Side-chain swaps in a minibinder designed against an MPN domain-containing protein

The starting design was a helical minibinder of 82 residues, modelled with two of its helices against an MPN domain-containing protein from Planctomycetia.

Target sequence: MITDGLQEEFHVVTLDTKHRMIGSHQITVGTLDASLVHPREVFRRAIRDASSCILLAHNHPSGDHAPSREDIEVTDRLTKAGQVVGINVLDHIVVAREGCVSIREYV

Starting design: MSEEERRKSVLRGLADVLEAIEDDVRNPGPDVRISREELRILANQIRSIRRKVRELLRQGVDTPEAIEVLREAEELLREVEQ

Co-folded model of the target and the binder:
């Protein structure tokens, strides 16, 4: 579960073919001031769990649930590369104090 | 975004996936053993990457990055299938 804290947290939920959760992984944002997720780390978790699909989630400490341009671009890149290797990105949820947004529905 | 930009974005994502596979194969972590079935799945994923990068090259994404990803995919595939 994503905490509504003071700093950005990015999570990958790995799922099997029946959409049952295999694992839930918090991806380290590192020392960056902006929300930057490294696609390599997302895939590392997905590949290690031998998952067939994943769900992405992160929070915006600002309270604004609108996805950033970087959020949209990273999601698209993960989705397209995942399709090539059989890892389906189901959605990317942005969580903020004011609510949640599905990037798939936003774009 | 132009079609060329879309193809380059796909290439970057594939490079990221290949790096993740490489890490799993070469740095699996303490007490982790990769099963034959897991190796087969990884090999199939690498073959899919190789196939897609070759397609991108034919479509005009003839960049040093594309060539490097292809070379890395070939090397890693040999390691996984040995």
């Amino acid at each position: 579960m994503i905490t509504d804290g003071l700093q950005e947290e990015f999570h990958v939920v790995t799922l099997d073919t029946k959409h049952r959760m295999i694992g839930s992984h918090q991806i380290t944002v590192g020392t960056l001031d902006a929300s930057l997720v490294h696609p390599r780390e997302v895939f590392r978790r997905a590949i290690r769990d031998a998952s067939s699909c994943i769900l992405l989630a992160h929070n915006h400490p600002s309270g604004d649930h609108a996805p950033s341009r970087e959020d949209i671009e990273v999601t698209d890149r993960l989705t397209k590369a995942g399709q090539v290797v059989g890892i389906n990105v189901l959605d990317h949820i942005v969580v903020a104090r004011e609510g949640c947004v599905s990037i798939r529905e936003y774009v | 975004m132009s079609e060329e930009e879309r193809r380059k974005s796909v290439l970057r994502g594939l490079a990221d996936v290949l790096e993740a596979i490489e890490d799993d194969v070469r740095n699996p972590g303490p007490d982790v053993r990769i099963s034959r079935e897991e190796l087969r799945i990884l090999a199939n994923q690498i073959r899919s990457i190789r196939r897609k990068v070759r397609e991108l090259l034919r479509q005009g994404v003839d960049t040093p990055e594309a060539i490097e990803v292809l070379r890395e995919a070939e090397e890693l595939l040999r390691e996984v299938e040995q």

All structures and changes in binding came from computational prediction, and none was measured experimentally.

Along the binder's first helix, Leu14, Val17, Ala20 and Ile21 covered a nonpolar patch formed by target Phe43, Ile47, Ala81, Val84 and Val85, while Val10 lay against target Lys80. Asp16, Glu19, Asp23 and Asp24 of the same helix faced target Arg40, Arg44 and Arg48. From the second helix, Gln45, Ser48, Ile49 and Lys52 gathered around target Val84 and Val85. Each mutant was built on and compared with the best design so far, called the template.

1. Swapping glutamine 45 to histidine sent computed binding sharply down. Binder Gln45 had rested on target Val85 and hydrogen-bonded to its backbone, whereas the mutant could not be placed reliably on the target. A rigid ring may have fitted poorly where the flexible amide had been.

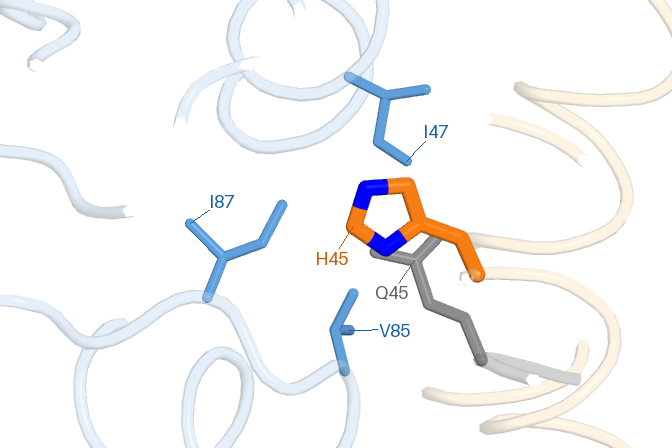
Glutamine 45 to histidine, with the old side chain in gray, the new one in orange, and target Ile47, Val85 and Ile87 in blue. Here and below, any dashes link polar atoms that lie close in one sampled model; only those that persist from model to model count as bonds in the text.

2. The aspartate 23 to glutamate mutant ranked about the same as the template, which was retained. The longer acid kept the salt bridge to target Arg44 and also lay against that residue. Elsewhere, binder Asp24 lost touch with target Ile47, and binder Arg6 approached the like-charged target Lys80, possibly offsetting any benefit.

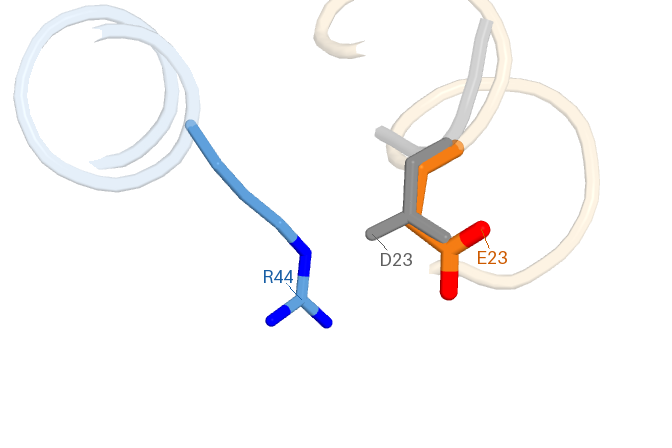
Aspartate 23 to glutamate, beside target Arg44.

3. Changing proline 28 to glutamate was predicted to be damaging. This binder loop residue had only grazed target Arg48, so its contacts did little to explain why the mutant's placement became uncertain. Proline restricts the backbone and may have helped shape the loop after the first helix.

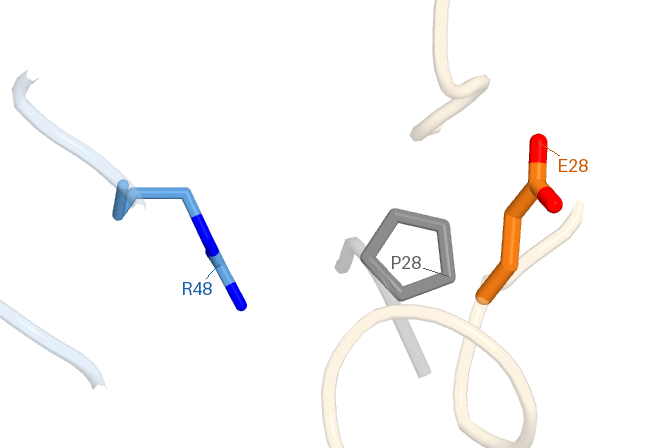
Proline 28 to glutamate, near target Arg48.

4. With leucine 42 swapped to phenylalanine, the design ranked far worse. Leu42, in the binder's second helix, had made only marginal contact with target Ile47, yet the mutant gave no dependable complex. The larger ring perhaps disturbed packing between the binder's own helices.

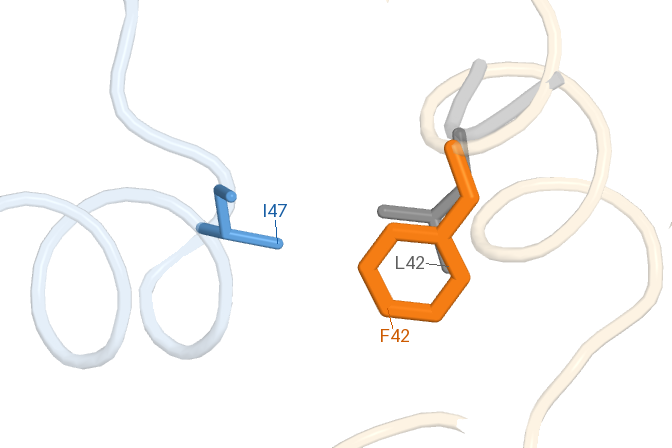
Leucine 42 to phenylalanine, shown with target Ile47.

5. The swap of leucine 14 to alanine made binding much less likely, by the model. Binder Leu14 had reached from the first helix to target Ala81 and Val84, and without it no convincing arrangement emerged. A methyl group was probably too small to cover this nonpolar surface.

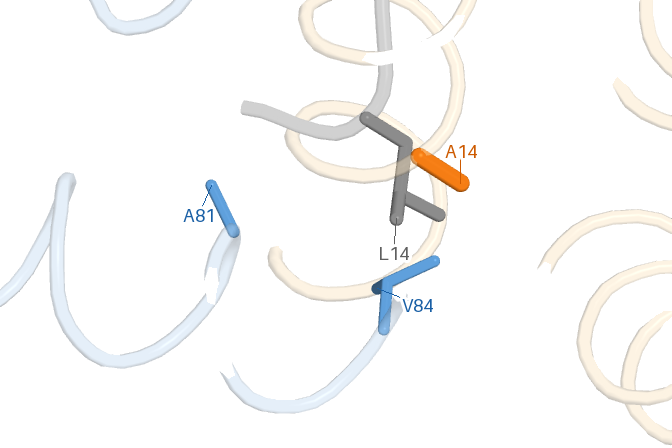
Leucine 14 to alanine, opposite target Ala81 and Val84.

6. Computed binding went down on changing aspartate 16 to leucine. Binder Asp16 had sat against target Pro39 and Arg40, while the mutant's position was too uncertain to assign contacts. An acid plausibly suited the positively charged surroundings better than a hydrocarbon, even without a salt bridge.

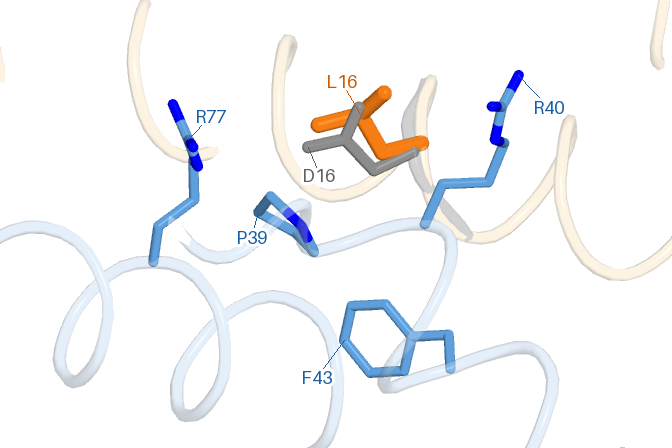
Aspartate 16 to leucine, overlaid on the template's pose, with target Pro39, Arg40, Phe43 and Arg77.

7. A double mutant, aspartate 24 to glutamate with glutamine 45 to leucine, ranked worse. Binder Glu24 formed salt bridges with target Arg44 as well as Arg48, but gave up the contact with Ile47. Binder Leu45 touched target Ile47 and Val85 but could not hydrogen-bond to the Val85 backbone, and binder Ser48 lost target Val84. New polar contacts, from binder Asp23 to target Arg40 and binder Asn27 to target Arg44, evidently did not compensate. Neither swap could be blamed individually.

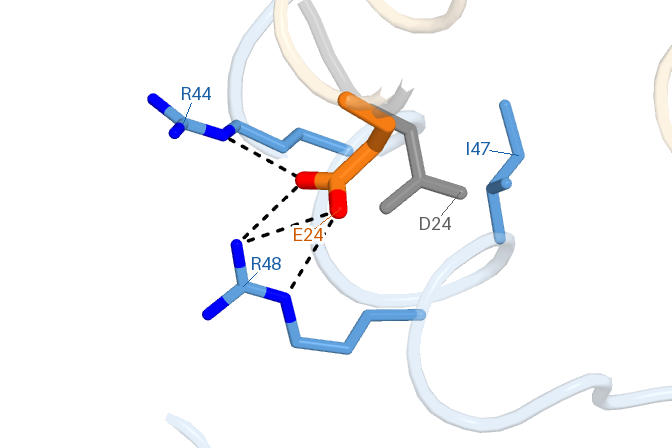
Aspartate 24 to glutamate, among target Arg44, Ile47 and Arg48.

8. The isoleucine 21 to phenylalanine swap was predicted to be severely damaging. Binder Ile21 had met target Ile47 in the nonpolar patch, and the mutant found no well-defined position. The aromatic ring may have been too bulky for that space.

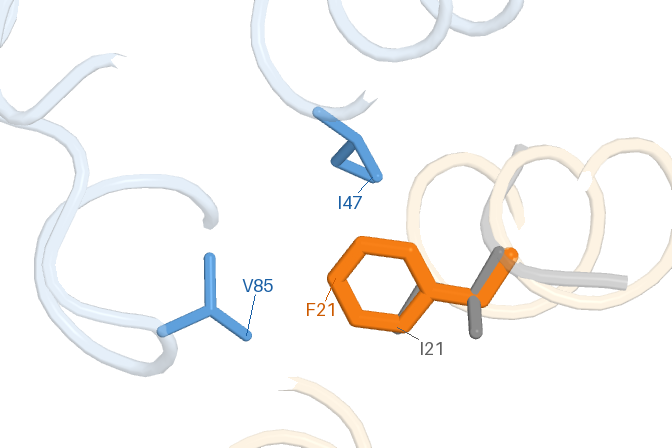
Isoleucine 21 to phenylalanine, superimposed on the template's pose, with target Ile47 and Val85.

9. Changing isoleucine 49 to proline lowered computed binding steeply. Binder Ile49 had leaned on target Val85, and the mutant could not be positioned with confidence. Proline lacks the backbone amide hydrogen that a helix uses, so it probably distorted the second helix besides removing a nonpolar contact.

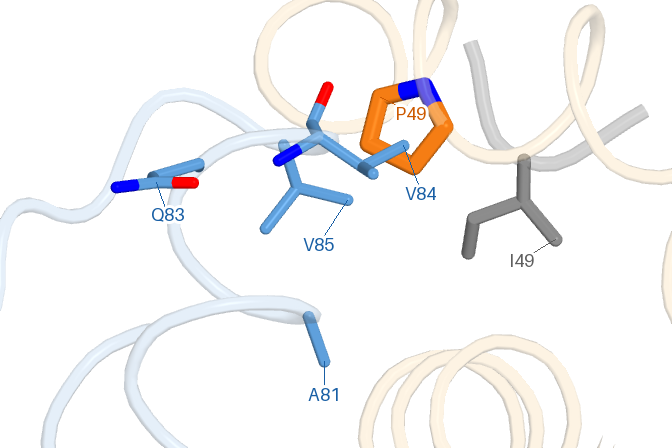
Isoleucine 49 to proline, laid onto the template's pose, with target Ala81, Gln83, Val84 and Val85.

10. Together, arginine 12 to glutamate and lysine 52 to glutamate raised computed binding, and this mutant became the template. Arg12, in the binder's first helix, had lacked a steady partner, whereas Glu12 formed a salt bridge with target Arg77. Binder Glu52 lay on target Val84 as the lysine had, and binder Val17 gained contact with target Ala81. Both swaps made the binder more negative, which may have suited this arginine-rich site, but this mutant alone could not separate their effects.

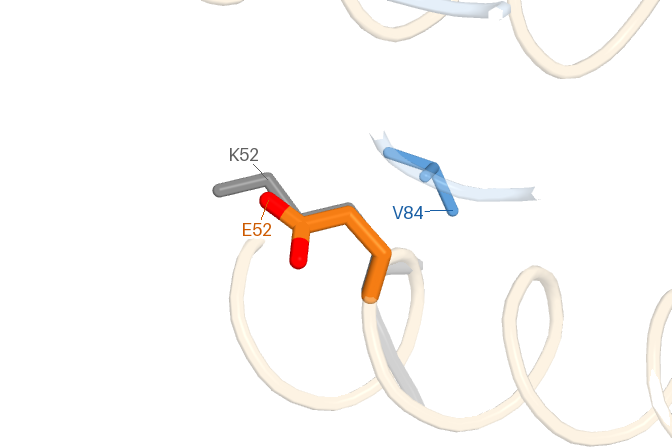
Lysine 52 to glutamate, next to target Val84.

11. Swapping valine 10 to leucine was predicted to be advantageous and was carried forward. In the template, binder Val10 had only brushed target Lys80. The longer leucine settled against it, presumably using the hydrocarbon part of the lysine as a nonpolar surface. Contact with target Ala81 meanwhile passed from binder Val17 to Leu14.

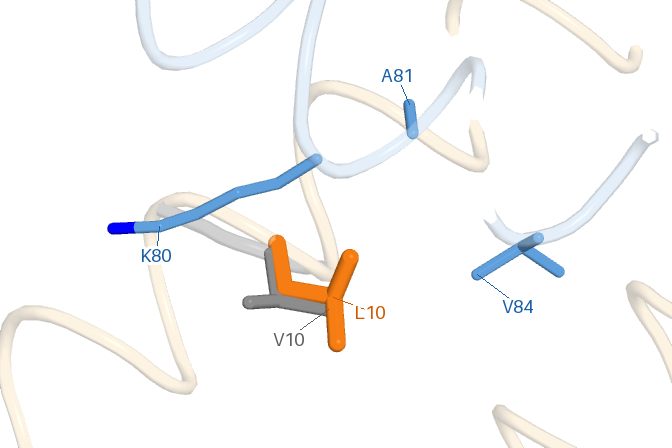
Valine 10 to leucine, with target Lys80, Ala81 and Val84.

12. Glutamine 45 to histidine, repeated on the new template, again ranked far worse. This time contacts could be read: binder His45 kept the hydrogen bond to the target Val85 backbone and touched Ile47, Val85 and Ile87. However, binder Val17 lost target Val85, and binder Asp24 no longer nestled against target Ile47 and Arg48. The hydrogen bond alone thus seemed insufficient, and the ring may have made room for itself at the first helix's expense.

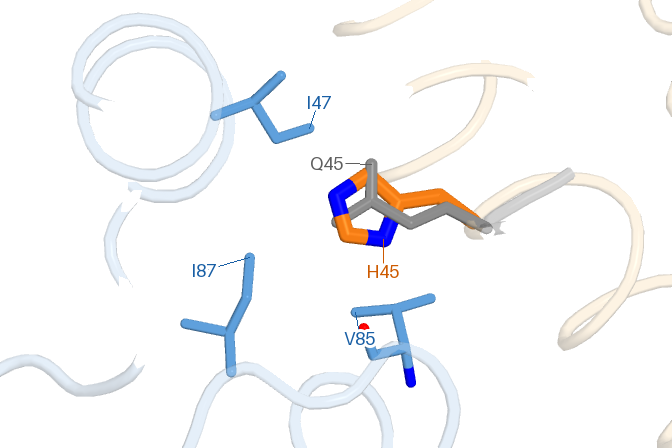
Glutamine 45 to histidine, amid target Ile47, Val85 and Ile87.

13. The valine 17 to alanine swap was predicted to be tolerated, though it was not adopted. Binder Ala17 still touched target Phe43 but no longer reached Val85. That contact appeared dispensable here, perhaps because binder Gln45 and Ile49 still covered the same target residue.

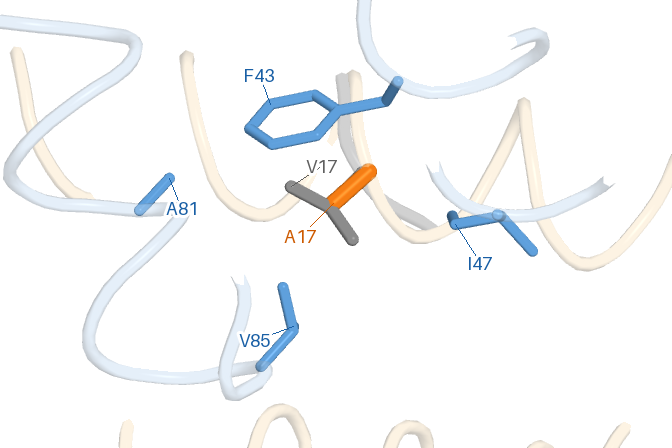
Valine 17 to alanine, facing target Phe43, Ile47, Ala81 and Val85.

14. Changing valine 17 to methionine left the design far less likely to bind, by the model. Binder Val17 had fitted against target Phe43 and Val85, but methionine yielded no trustworthy complex. Taken with the alanine result, this suggested a confined space that accepted a smaller side chain but not a longer one.

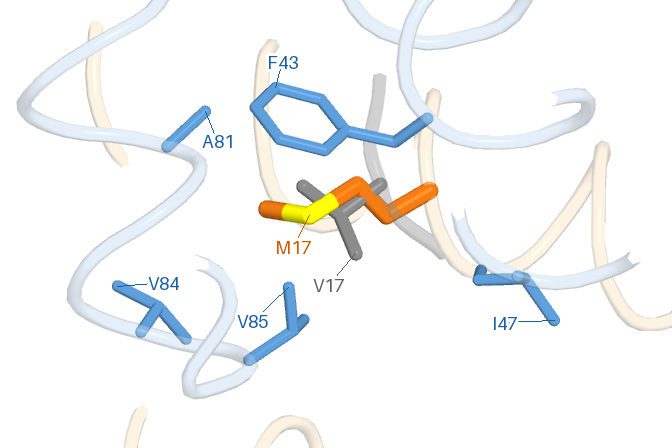
Valine 17 to methionine, with target Phe43, Ile47, Ala81, Val84 and Val85.

15. Reverting glutamate 12 to arginine left computed binding essentially unchanged, and the template kept Glu12. The reversion replaced the salt bridge to target Arg77 with two positive charges close together, at no evident cost. The gain in mutant 10 therefore probably owed more to binder Glu52, although its unchanged contact with target Val84 did not explain why.

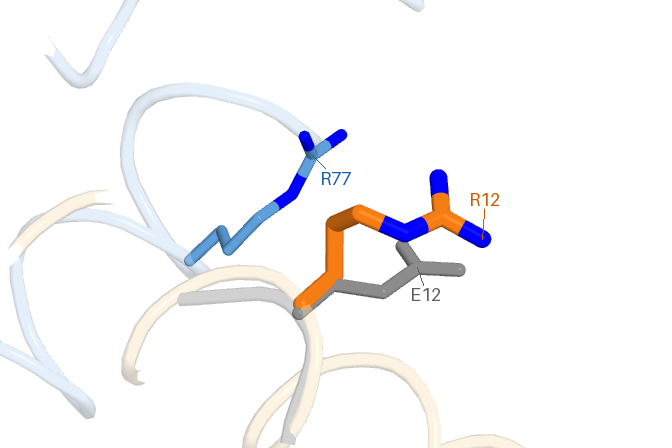
Glutamate 12 to arginine, alongside target Arg77.

16. On the updated template, isoleucine 21 to phenylalanine ranked worse. Binder Phe21 kept the contact with target Ile47 and added Val85, but binder Asp24 ceased to lie snugly against target Arg48. As in mutant 8, excess bulk was a plausible cause, with the ring disturbing the fit one helical turn away.

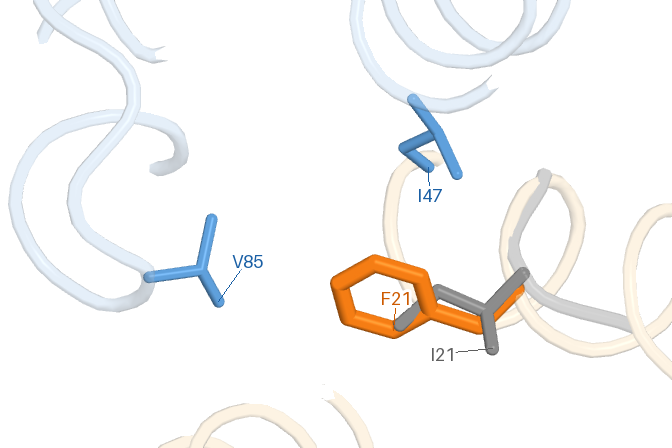
Isoleucine 21 to phenylalanine, beside target Ile47 and Val85.

17. Computed binding went up with the swap of aspartate 24 to tyrosine, which entered the template. Binder Tyr24 gave up the salt bridge to target Arg48 while staying against both Ile47 and Arg48. A broad ring can cover an aliphatic side chain and the flat face of an arginine, which may have been worth more here than an exposed charge pair.

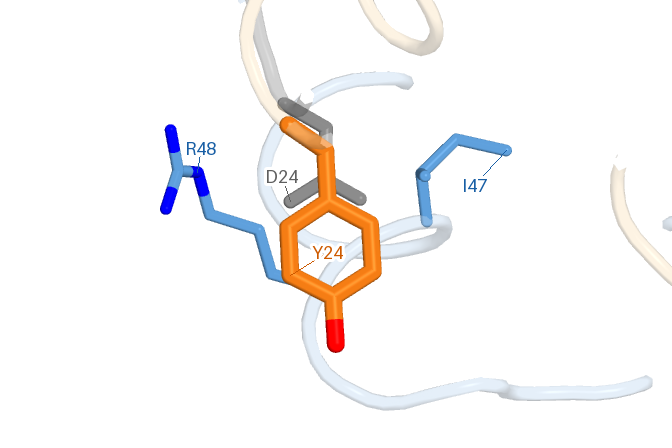
Aspartate 24 to tyrosine, with target Ile47 and Arg48.

18. Aspartate 23 to glutamate, now next to binder Tyr24, made no appreciable difference to the ranking and was not kept. In this template binder Asp23 formed salt bridges with target Arg44 and Arg48, whereas Glu23 paired only with Arg44. Binder Arg6 again came near target Lys80. Either acid seemed adequate.

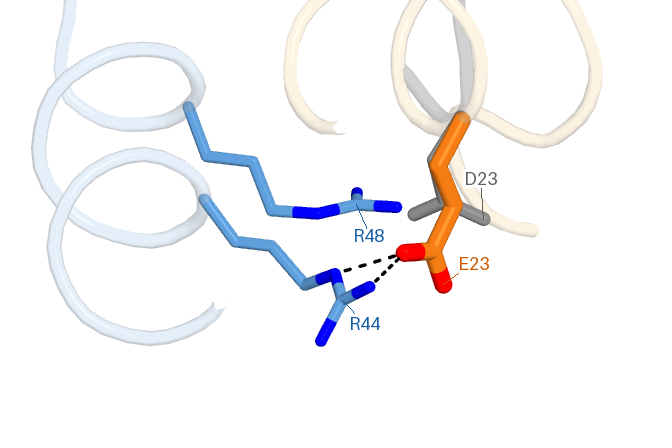
Aspartate 23 to glutamate, near target Arg44 and Arg48.

The best design overall was mutant 17, which carried valine 10 to leucine, arginine 12 to glutamate, aspartate 24 to tyrosine and lysine 52 to glutamate. It ranked far better than the starting design, and its interface was predicted with confidence. In that complex, binder Glu19 formed a salt bridge with target Arg40, and the binder's loop residues Asn27 and Pro28 made backbone hydrogen bonds to target Arg48.

Final design: MSEEERRKSLLEGLADVLEAIEDYVRNPGPDVRISREELRILANQIRSIRREVRELLRQGVDTPEAIEVLREAEELLREVEQ

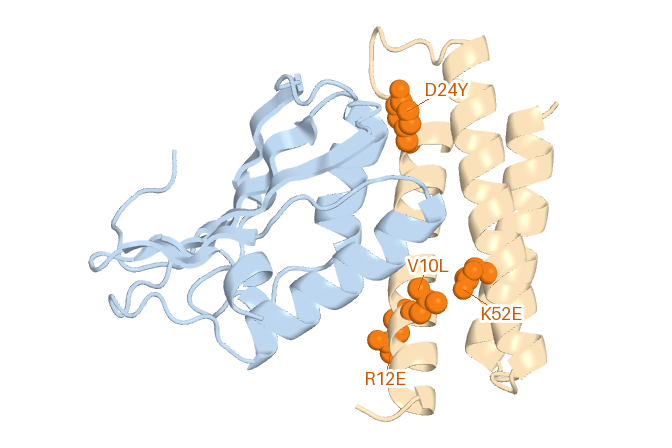
The whole final complex, with the target in pale blue, the binder in pale orange and the side chains that differ from the start as orange spheres.

Overall, the predictions favored a closely fitted nonpolar center over target Phe43, Ile47, Ala81, Val84 and Val85. On the binder, this meant leucine at 14, a small residue such as valine or alanine at 17, isoleucine at 21 and 49, and glutamine at 45 to meet the target backbone. Around the positively charged rim, they favored leucine at binder position 10 against target Lys80, tyrosine at 24 against target Ile47 and Arg48, aspartate at 16, either acid at 23 and probably glutamate at 52, while the charge at 12 mattered little. They disfavored added bulk at binder positions 17, 21 and 42, histidine at 45, alanine at 14, proline within the second helix, and glutamate in place of the loop's Pro28. Extra contacts or salt bridges did not reliably raise computed binding, and the fit of each side chain appeared to matter more.